A binder for this site has to cover a strip of nonpolar side chains while accommodating the charges around it. Burying hydrocarbon is generally favorable, whereas taking water away from a charged group is costly unless a partner compensates. The target is a DUF2290 domain-containing protein from Burkholderiaceae, possibly a single domain of it, and the binder is an 82-residue minibinder.

Target sequence: MNEKAFTLSLRDAHDFFSQLGLAQPLAGPTSLPVRKEFNRVALDTERPYTDVFFTGLKLGQYNFALKDFSYFQFSYTSAEDVRYAFYPSPFTTNALDLIAQLQQRLGTDEAADVEMMMTFAESQPVNYRRPVVRYEYNVEQYDAGVHPVSHFHIGTYGDDRWVLQPRLTPLAFSLVIAKLYFRPHWEAVTEGEGETRTNEFDRLLEKERGACEPTPEDKFAHETKAFYMA

Starting binder sequence: VSPADVAEAQKLEGQLQVVDAKIKKVMAQIKDAAENGPGGEDGPEVKALREELKVLQPEFSRLYNKKKVVLDRIAEQIKALQ

Modelled complex:
């Protein structure tokens, strides 16, 4: 996948969430630069998730955010080195309602008032049910049986790697997140019952999966000896 | 419709307006201190104002949730008349 295809796929990911009424405006037009300040916090295993999440909001370390303040990161270094992440909002529905009502009452619509939001997170129950999801595709770091080319990390940063066969596009990654974490919106377009049941978002995901290039055979053959995601 | 519930909702709205004004003032002060104060965003003025916000936001939450309960009860009373 070249940089043009990456950029178009990123815009398609944002368009998907925008059409659902869930997206804030696209903050970064292309590849997200690596920030040492964010990485230092994100790699610190002693920090709670809320520290990582709010550091990303404060730094604007995302290509776009959703109206619940979840955000996506998409970084392109080369055709063989891409990294995506989704940082879910720690706010409960009740906390989001309170934030929205306070913003309305104050006459401000600036969702980026991170100080107010951090104070709400300290005084309200925090939602940890949706773990952070990170995707990496890196040919140079491949090590058979140790470091797969295409993989997920699920939860806070660690050495766990969930092996994938395909190289994901930004849109493919985003559709996986939408199906997992935004199920009511996904299921709202379901039609029919039983064997005639259809869902246009399932069709979109299937089409995008088919557009995802396979990991090169010489970089995946060893990985087929165990569990992997196709 | 209970006149006591309507009066309680109005009282809670008045209390919310006082807290709203305090929060708005503190947020404006934080913005100014972060841009113009010593140490910027990490300075002692911003830290002190965050502590004020930590007192005010739970009060907002408490009052808003109380008002919501009263408004829900009023809505049920109105529905029962229809």
């Amino acid at each position: 996948m070249n940089e043009k295809a990456f950029t178009l796929s990123l815009r398609d990911a944002h368009d998907f969430f925008s059409q659902l009424g869930l997206a804030q405006p696209l903050a970064g037009p292309t590849s997200l630069p690596v920030r040492k300040e964010f990485n230092r916090v994100a790699l610190d295993t002693e920090r709670p998730y809320t520290d990582v999440f709010f550091t990303g909001l404060k730094l604007g370390q995302y290509n776009f955010a959703l109206k619940d303040f979840s955000y996506f990161q998409f970084s392109y270094t080369s055709a063989e080195d891409v990294r995506y992440a989704f940082y879910p909002s720690p706010f409960t529905t009740n906390a989001l309602d309170l934030i929205a009502q306070l913003q309305q009452r104050l006459g401000t619509d600036e969702a980026a008032d991170v100080e107010m939001m951090m104070t709400f997170a300290e005084s309200q129950p925090v939602n940890y049910r949706r773990p952070v999801v990170r995707y990496e595709y890196n040919v140079e770091q491949y090590d058979a049986g140790v470091h797969p080319v295409s993989h997920f990390h699920i939860g806070t940063y660690g050495d766990d790697r969930w092996v994938l066969q395909p190289r994901l596009t930004p849109l493919a990654f985003s559709l996986v997140i939408a199906k997992l974490y935004f199920r009511p919106h996904w299921e709202a377009v379901t039609e029919g019952e039983g064997e005639t049941r259809t869902n246009e978002f399932d069709r979109l995901l299937e089409k995008e999966r088919g557009a995802c290039e396979p990991t090169p055979e010489d970089k995946f053959a060893h990985e087929t000896k165990a569990f992997y995601m196709a | 419709v209970s006149p006591a519930d309507v009066a309680e909702a109005q009282k809670l709205e008045g209390q919310l307006q006082v807290v709203d004004a305090k929060i708005k003032k503190v947020m404006a002060q934080i913005k100014d201190a972060a841009e113009n104060g010593p140490g910027g965003e990490d300075g002692p003025e911003v830290k002190a104002l965050r502590e004020e916000l930590k007192v005010l936001q739970p009060e907002f939450s408490r009052l808003y949730n109380k008002k919501k309960v009263v408004l829900d009860r009023i809505a049920e009373q109105i529905k029962a008349l229809q």

The site is mostly helical, with target residues L98, L102, L106, M116 and F120 among the charges of R105, E110, E115 and E122. The binder meets it with helices 1 and 2. All structures and outcomes here are computed, and none has been checked by experiment. Each candidate makes one replacement in the baseline, the best binder so far.

## Candidate 1: G14A

With G14A, predicted binding is essentially unchanged. Position 14 lies in binder helix 1, and neither glycine nor alanine keeps a contact with the target. Alanine generally suits a helix better, but that brings no evident benefit here, and the starting design remains the baseline.

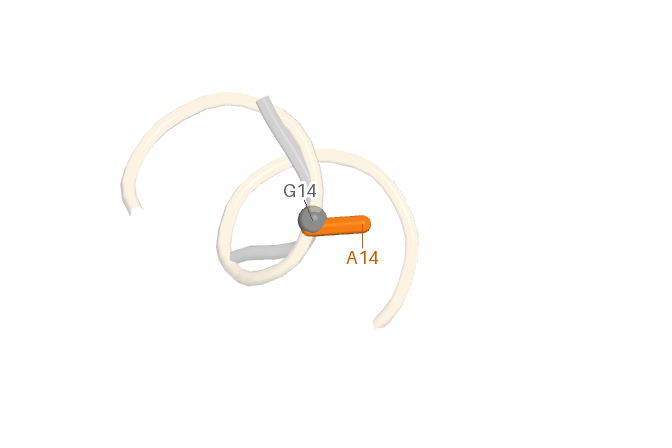
G14A is shown with the old residue in gray and the new in orange; target residues, blue in other close-ups, are too distant to be drawn. Here and below, any dashes link polar atoms that lie close in one sampled model; the text follows the consensus of the predictions, so the two can differ.

## Candidate 2: Q57F

Q57F produces a large predicted gain. In binder helix 2, glutamine rests against target M116, T119 and F120 and hydrogen-bonds to the backbone of F120. Phenylalanine gives up that bond, keeps all three neighbors and also reaches target L102. Nearby, binder F60 picks up a contact with target L98.

The likely explanation is that an aromatic ring covers this largely nonpolar patch better than an amide, enough to outweigh a hydrogen bond. Q57F enters the baseline.

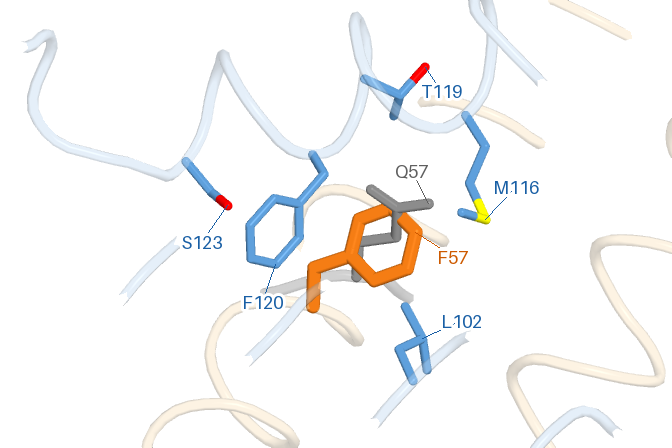
Q57F is shown with target L102, M116, T119, F120 and S123.

## Candidate 3: S61E

Predicted affinity stays about the same after S61E. On helix 2, glutamate preserves serine's contact with target L98 and adds a hydrogen bond to target Q124. Other contacts are exchanged: binder E41 gains a salt bridge to target K58, for example, while binder I23 loses target L102. These changes may offset one another, and serine stays.

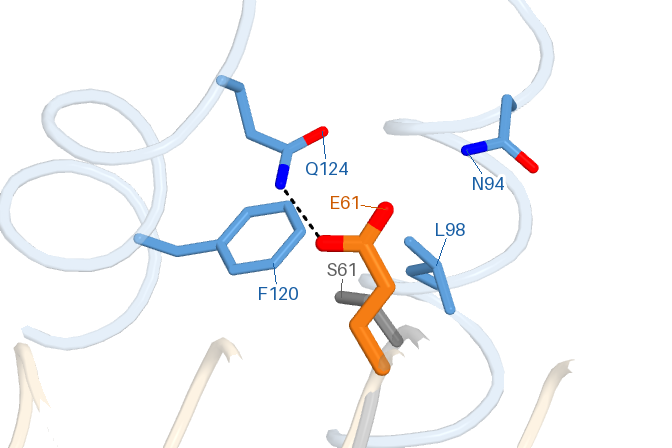
S61E is shown with target N94, L98, F120 and Q124.

## Candidate 4: P58R

P58R improves predicted binding. Both proline and arginine lie against target S123, so the contacts do not explain the difference. Proline lacks the backbone NH needed for helical hydrogen bonding, and removing it may let helix 2 take a more favorable shape. The baseline now carries Q57F+P58R.

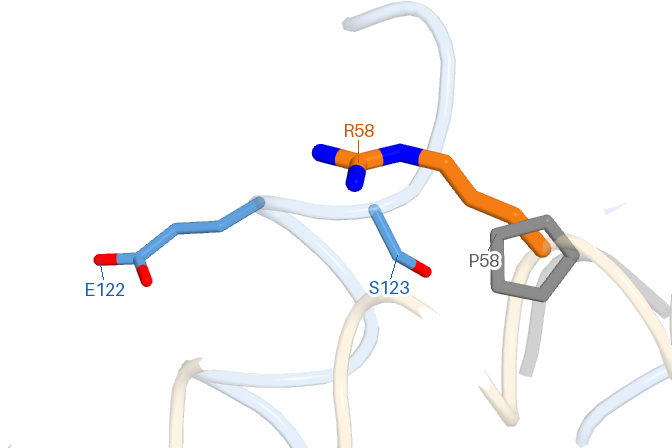
P58R is shown beside target E122 and S123.

## Candidate 5: L53D

Predicted binding is much weaker with L53D. The leucine on helix 2 sits against target T119, whereas aspartate finds no lasting partner and the binder shifts on the target. A short, charged side chain probably both removes useful packing and resists burial. Leucine is retained.

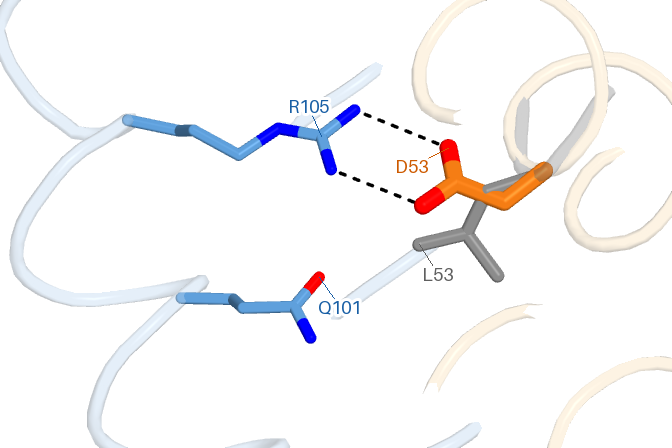
L53D is shown with target Q101 and R105, the old binder superimposed on the new pose.

## Candidate 6: R58Y

R58Y leaves predicted binding about where it was. Tyrosine only grazes target S123, which arginine packs against. Binder N65 gains a hydrogen bond to target N94, but target E122 loses its salt bridge with binder K54 and has the like charge of binder E51 nearby. The result suggests that arginine itself is not essential, though it stays in the baseline.

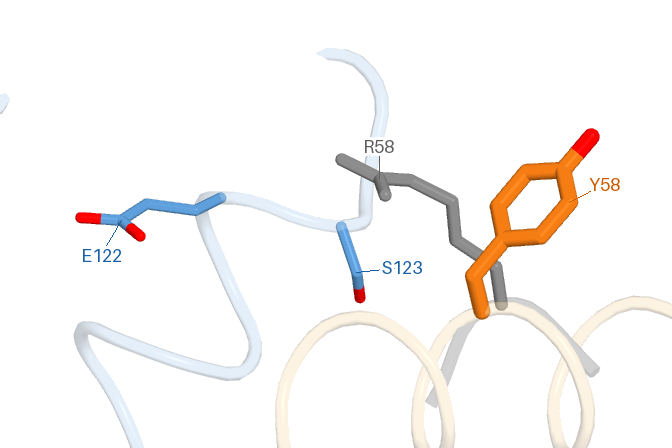
R58Y is shown beside target E122 and S123.

## Candidate 7: K31A

K31A brings neither a predicted gain nor a loss. This helix 1 position has no persistent target contact with either side chain, which probably explains why its charge is dispensable. The baseline keeps lysine.

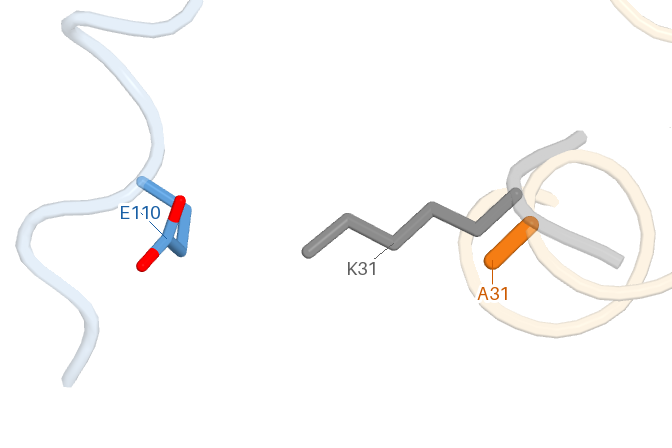
K31A is shown with target E110.

## Candidate 8: R58L

With R58L, predicted affinity holds roughly steady. Leucine maintains the contact with target S123, while binder E51 again comes near target E122. Arginine, tyrosine and leucine perform alike despite their different chemistry, supporting the inference that the earlier gain comes from removing proline. R58 remains.

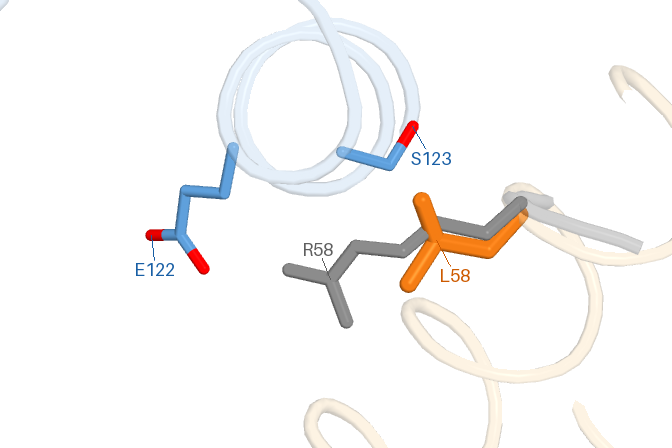
R58L is shown beside target E122 and S123.

## Candidate 9: E13M

E13M causes a large predicted loss. Glutamate on helix 1 forms a salt bridge with target R105, which neutral methionine cannot reproduce. The variant cannot be placed on the target with confidence, so its contacts are unknown. The charge pair plausibly helps position the binder, and E13 is kept.

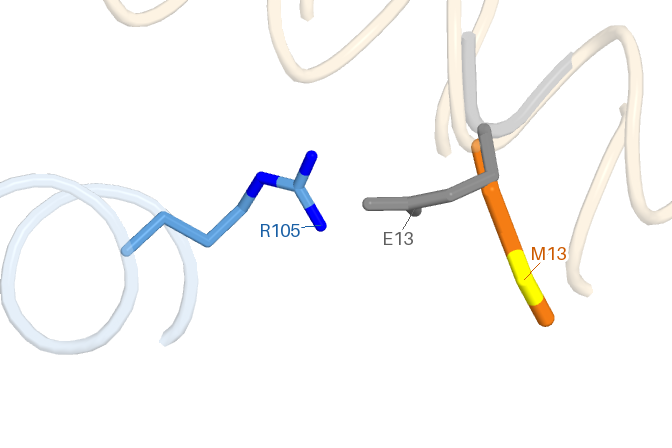
E13M is shown with target R105, the variant superimposed on the baseline pose.

## Candidate 10: L16Q

Predicted binding is effectively unchanged by L16Q. Both side chains lean on target R105 from helix 1. This contact apparently tolerates a polar group of similar size, but the replacement offers no advantage and is not carried forward.

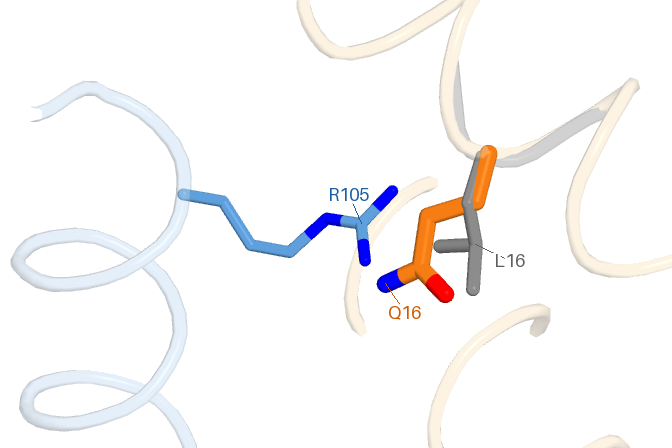
L16Q is shown beside target R105.

## Candidate 11: E41K

E41K makes no appreciable difference to predicted affinity. The position lies in a binder loop, and neither residue holds a target contact in this comparison. Tolerance of a charge reversal suggests that the salt bridge to target K58 seen with S61E is incidental. Glutamate stays.

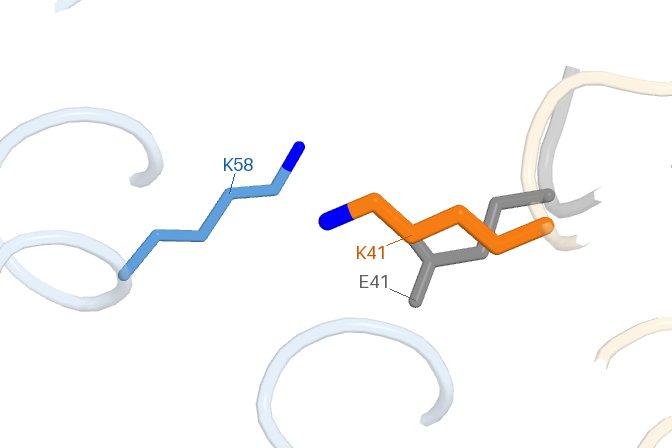
E41K is shown with target K58.

## Candidate 12: Y64D

Predicted affinity decreases sharply with Y64D. Tyrosine on helix 2 spans target L98 and Q101, while aspartate reaches only L98. Losing the broad ring and setting a charge beside a leucine probably both contribute. The baseline retains Y64.

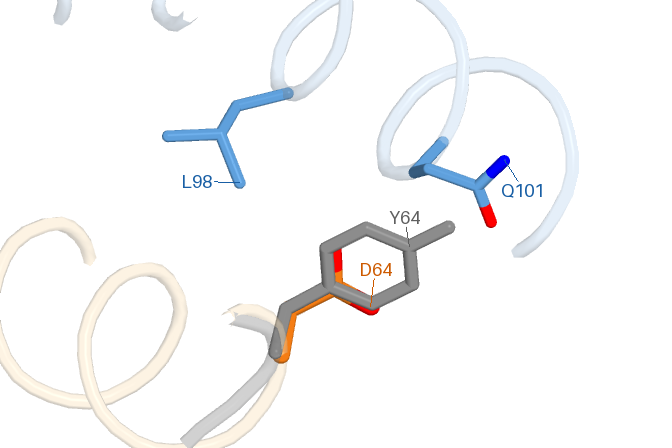
Y64D is shown with target L98 and Q101.

## Candidate 13: D20Q

D20Q greatly reduces predicted binding. Aspartate on helix 1 both touches target R105 and forms a salt bridge with it, while the glutamine variant yields no reliable bound arrangement. An amide can accept hydrogen bonds but carries no charge. Together with E13M, this suggests that R105 needs both binder carboxylates, and D20 is kept.

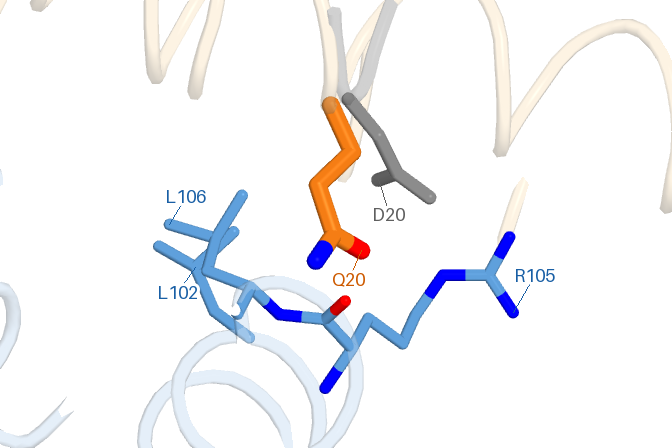
D20Q is shown with target L102, R105 and L106, the variant superimposed on the baseline pose.

## Candidate 14: R50Y

After R50Y, predicted binding is comparable to the baseline. Arginine on helix 2 forms a salt bridge with target E115 and hydrogen-bonds to its backbone and to target T119. Tyrosine instead lies against target E115, M116 and T119, and binder N65 gains a hydrogen bond to target N94. The new contacts may compensate for the lost ones, and R50 stays.

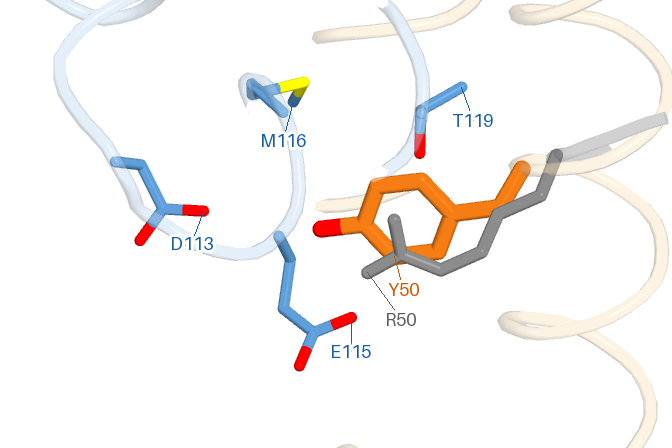
R50Y is shown with target D113, E115, M116 and T119.

## Candidate 15: Q17W

Q17W weakens predicted binding. Either residue merely brushes target R105 from helix 1, so the contacts offer no clear cause. The bulky indole might be awkward to fit between binder E13 and D20. Glutamine is retained.

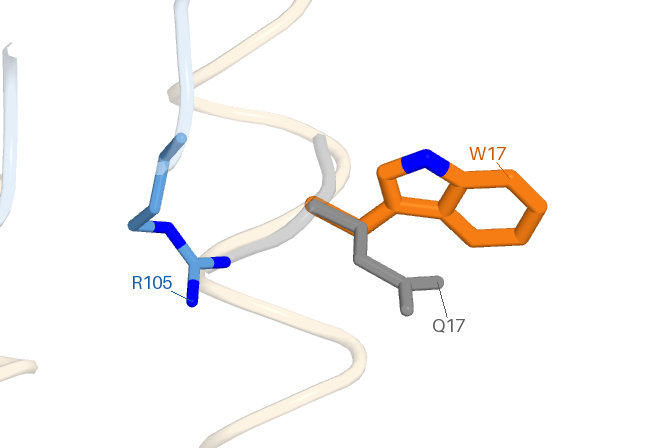
Q17W is shown beside target R105.

## Candidate 16: I23R

I23R gives a predicted loss. Isoleucine on helix 1 contacts target L106; arginine keeps that contact, reaches target L102 and forms a salt bridge with target E110. The cost of holding a charge near two leucines may exceed what the new pair returns. The replacement is dropped.

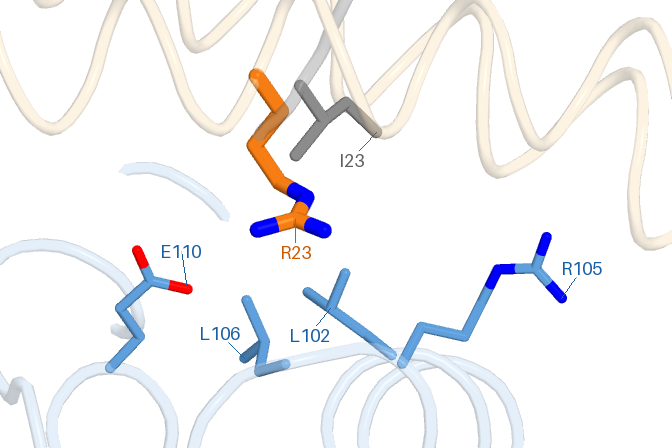
I23R is shown with target L102, R105, L106 and E110.

## The final design and its interface

The best design is Q57F+P58R, with much stronger predicted binding than the start.

Final binder sequence: VSPADVAEAQKLEGQLQVVDAKIKKVMAQIKDAAENGPGGEDGPEVKALREELKVLFREFSRLYNKKKVVLDRIAEQIKALQ

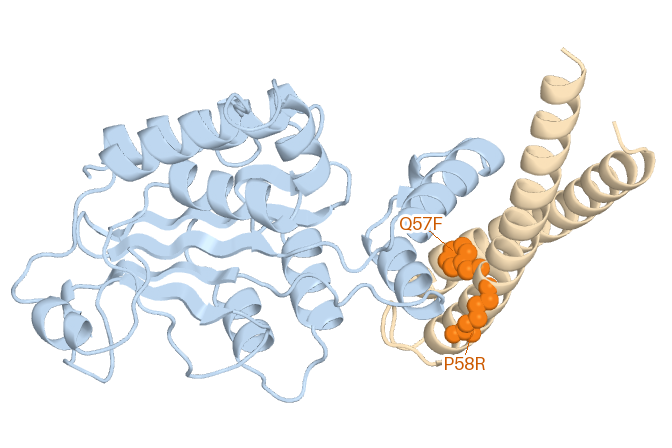
The final complex is shown with the target in pale blue, the binder in pale orange and the side chains of Q57F+P58R as orange spheres.

On binder helix 1, the predictions favor acidic residues at 13 and 20, paired with target R105, and a nonpolar residue at 23 against target L106. On helix 2, they favor leucine at 53 against target T119, an aromatic ring at 57 against target L102, T119 and F120, and tyrosine at 64 across target L98 and Q101. Binder M27 and F60 also cover the nonpolar strip, although no replacement tests them. Binder positions 16, 50 and 58 allow more varied chemistry.

The predictions disfavor proline at binder position 58, aspartate at 53 or 64, arginine at 23, tryptophan at 17 and the loss of either acid facing target R105. Overall, they favor hydrophobic side chains over the target's nonpolar strip, with two carboxylates meeting the arginine beside it.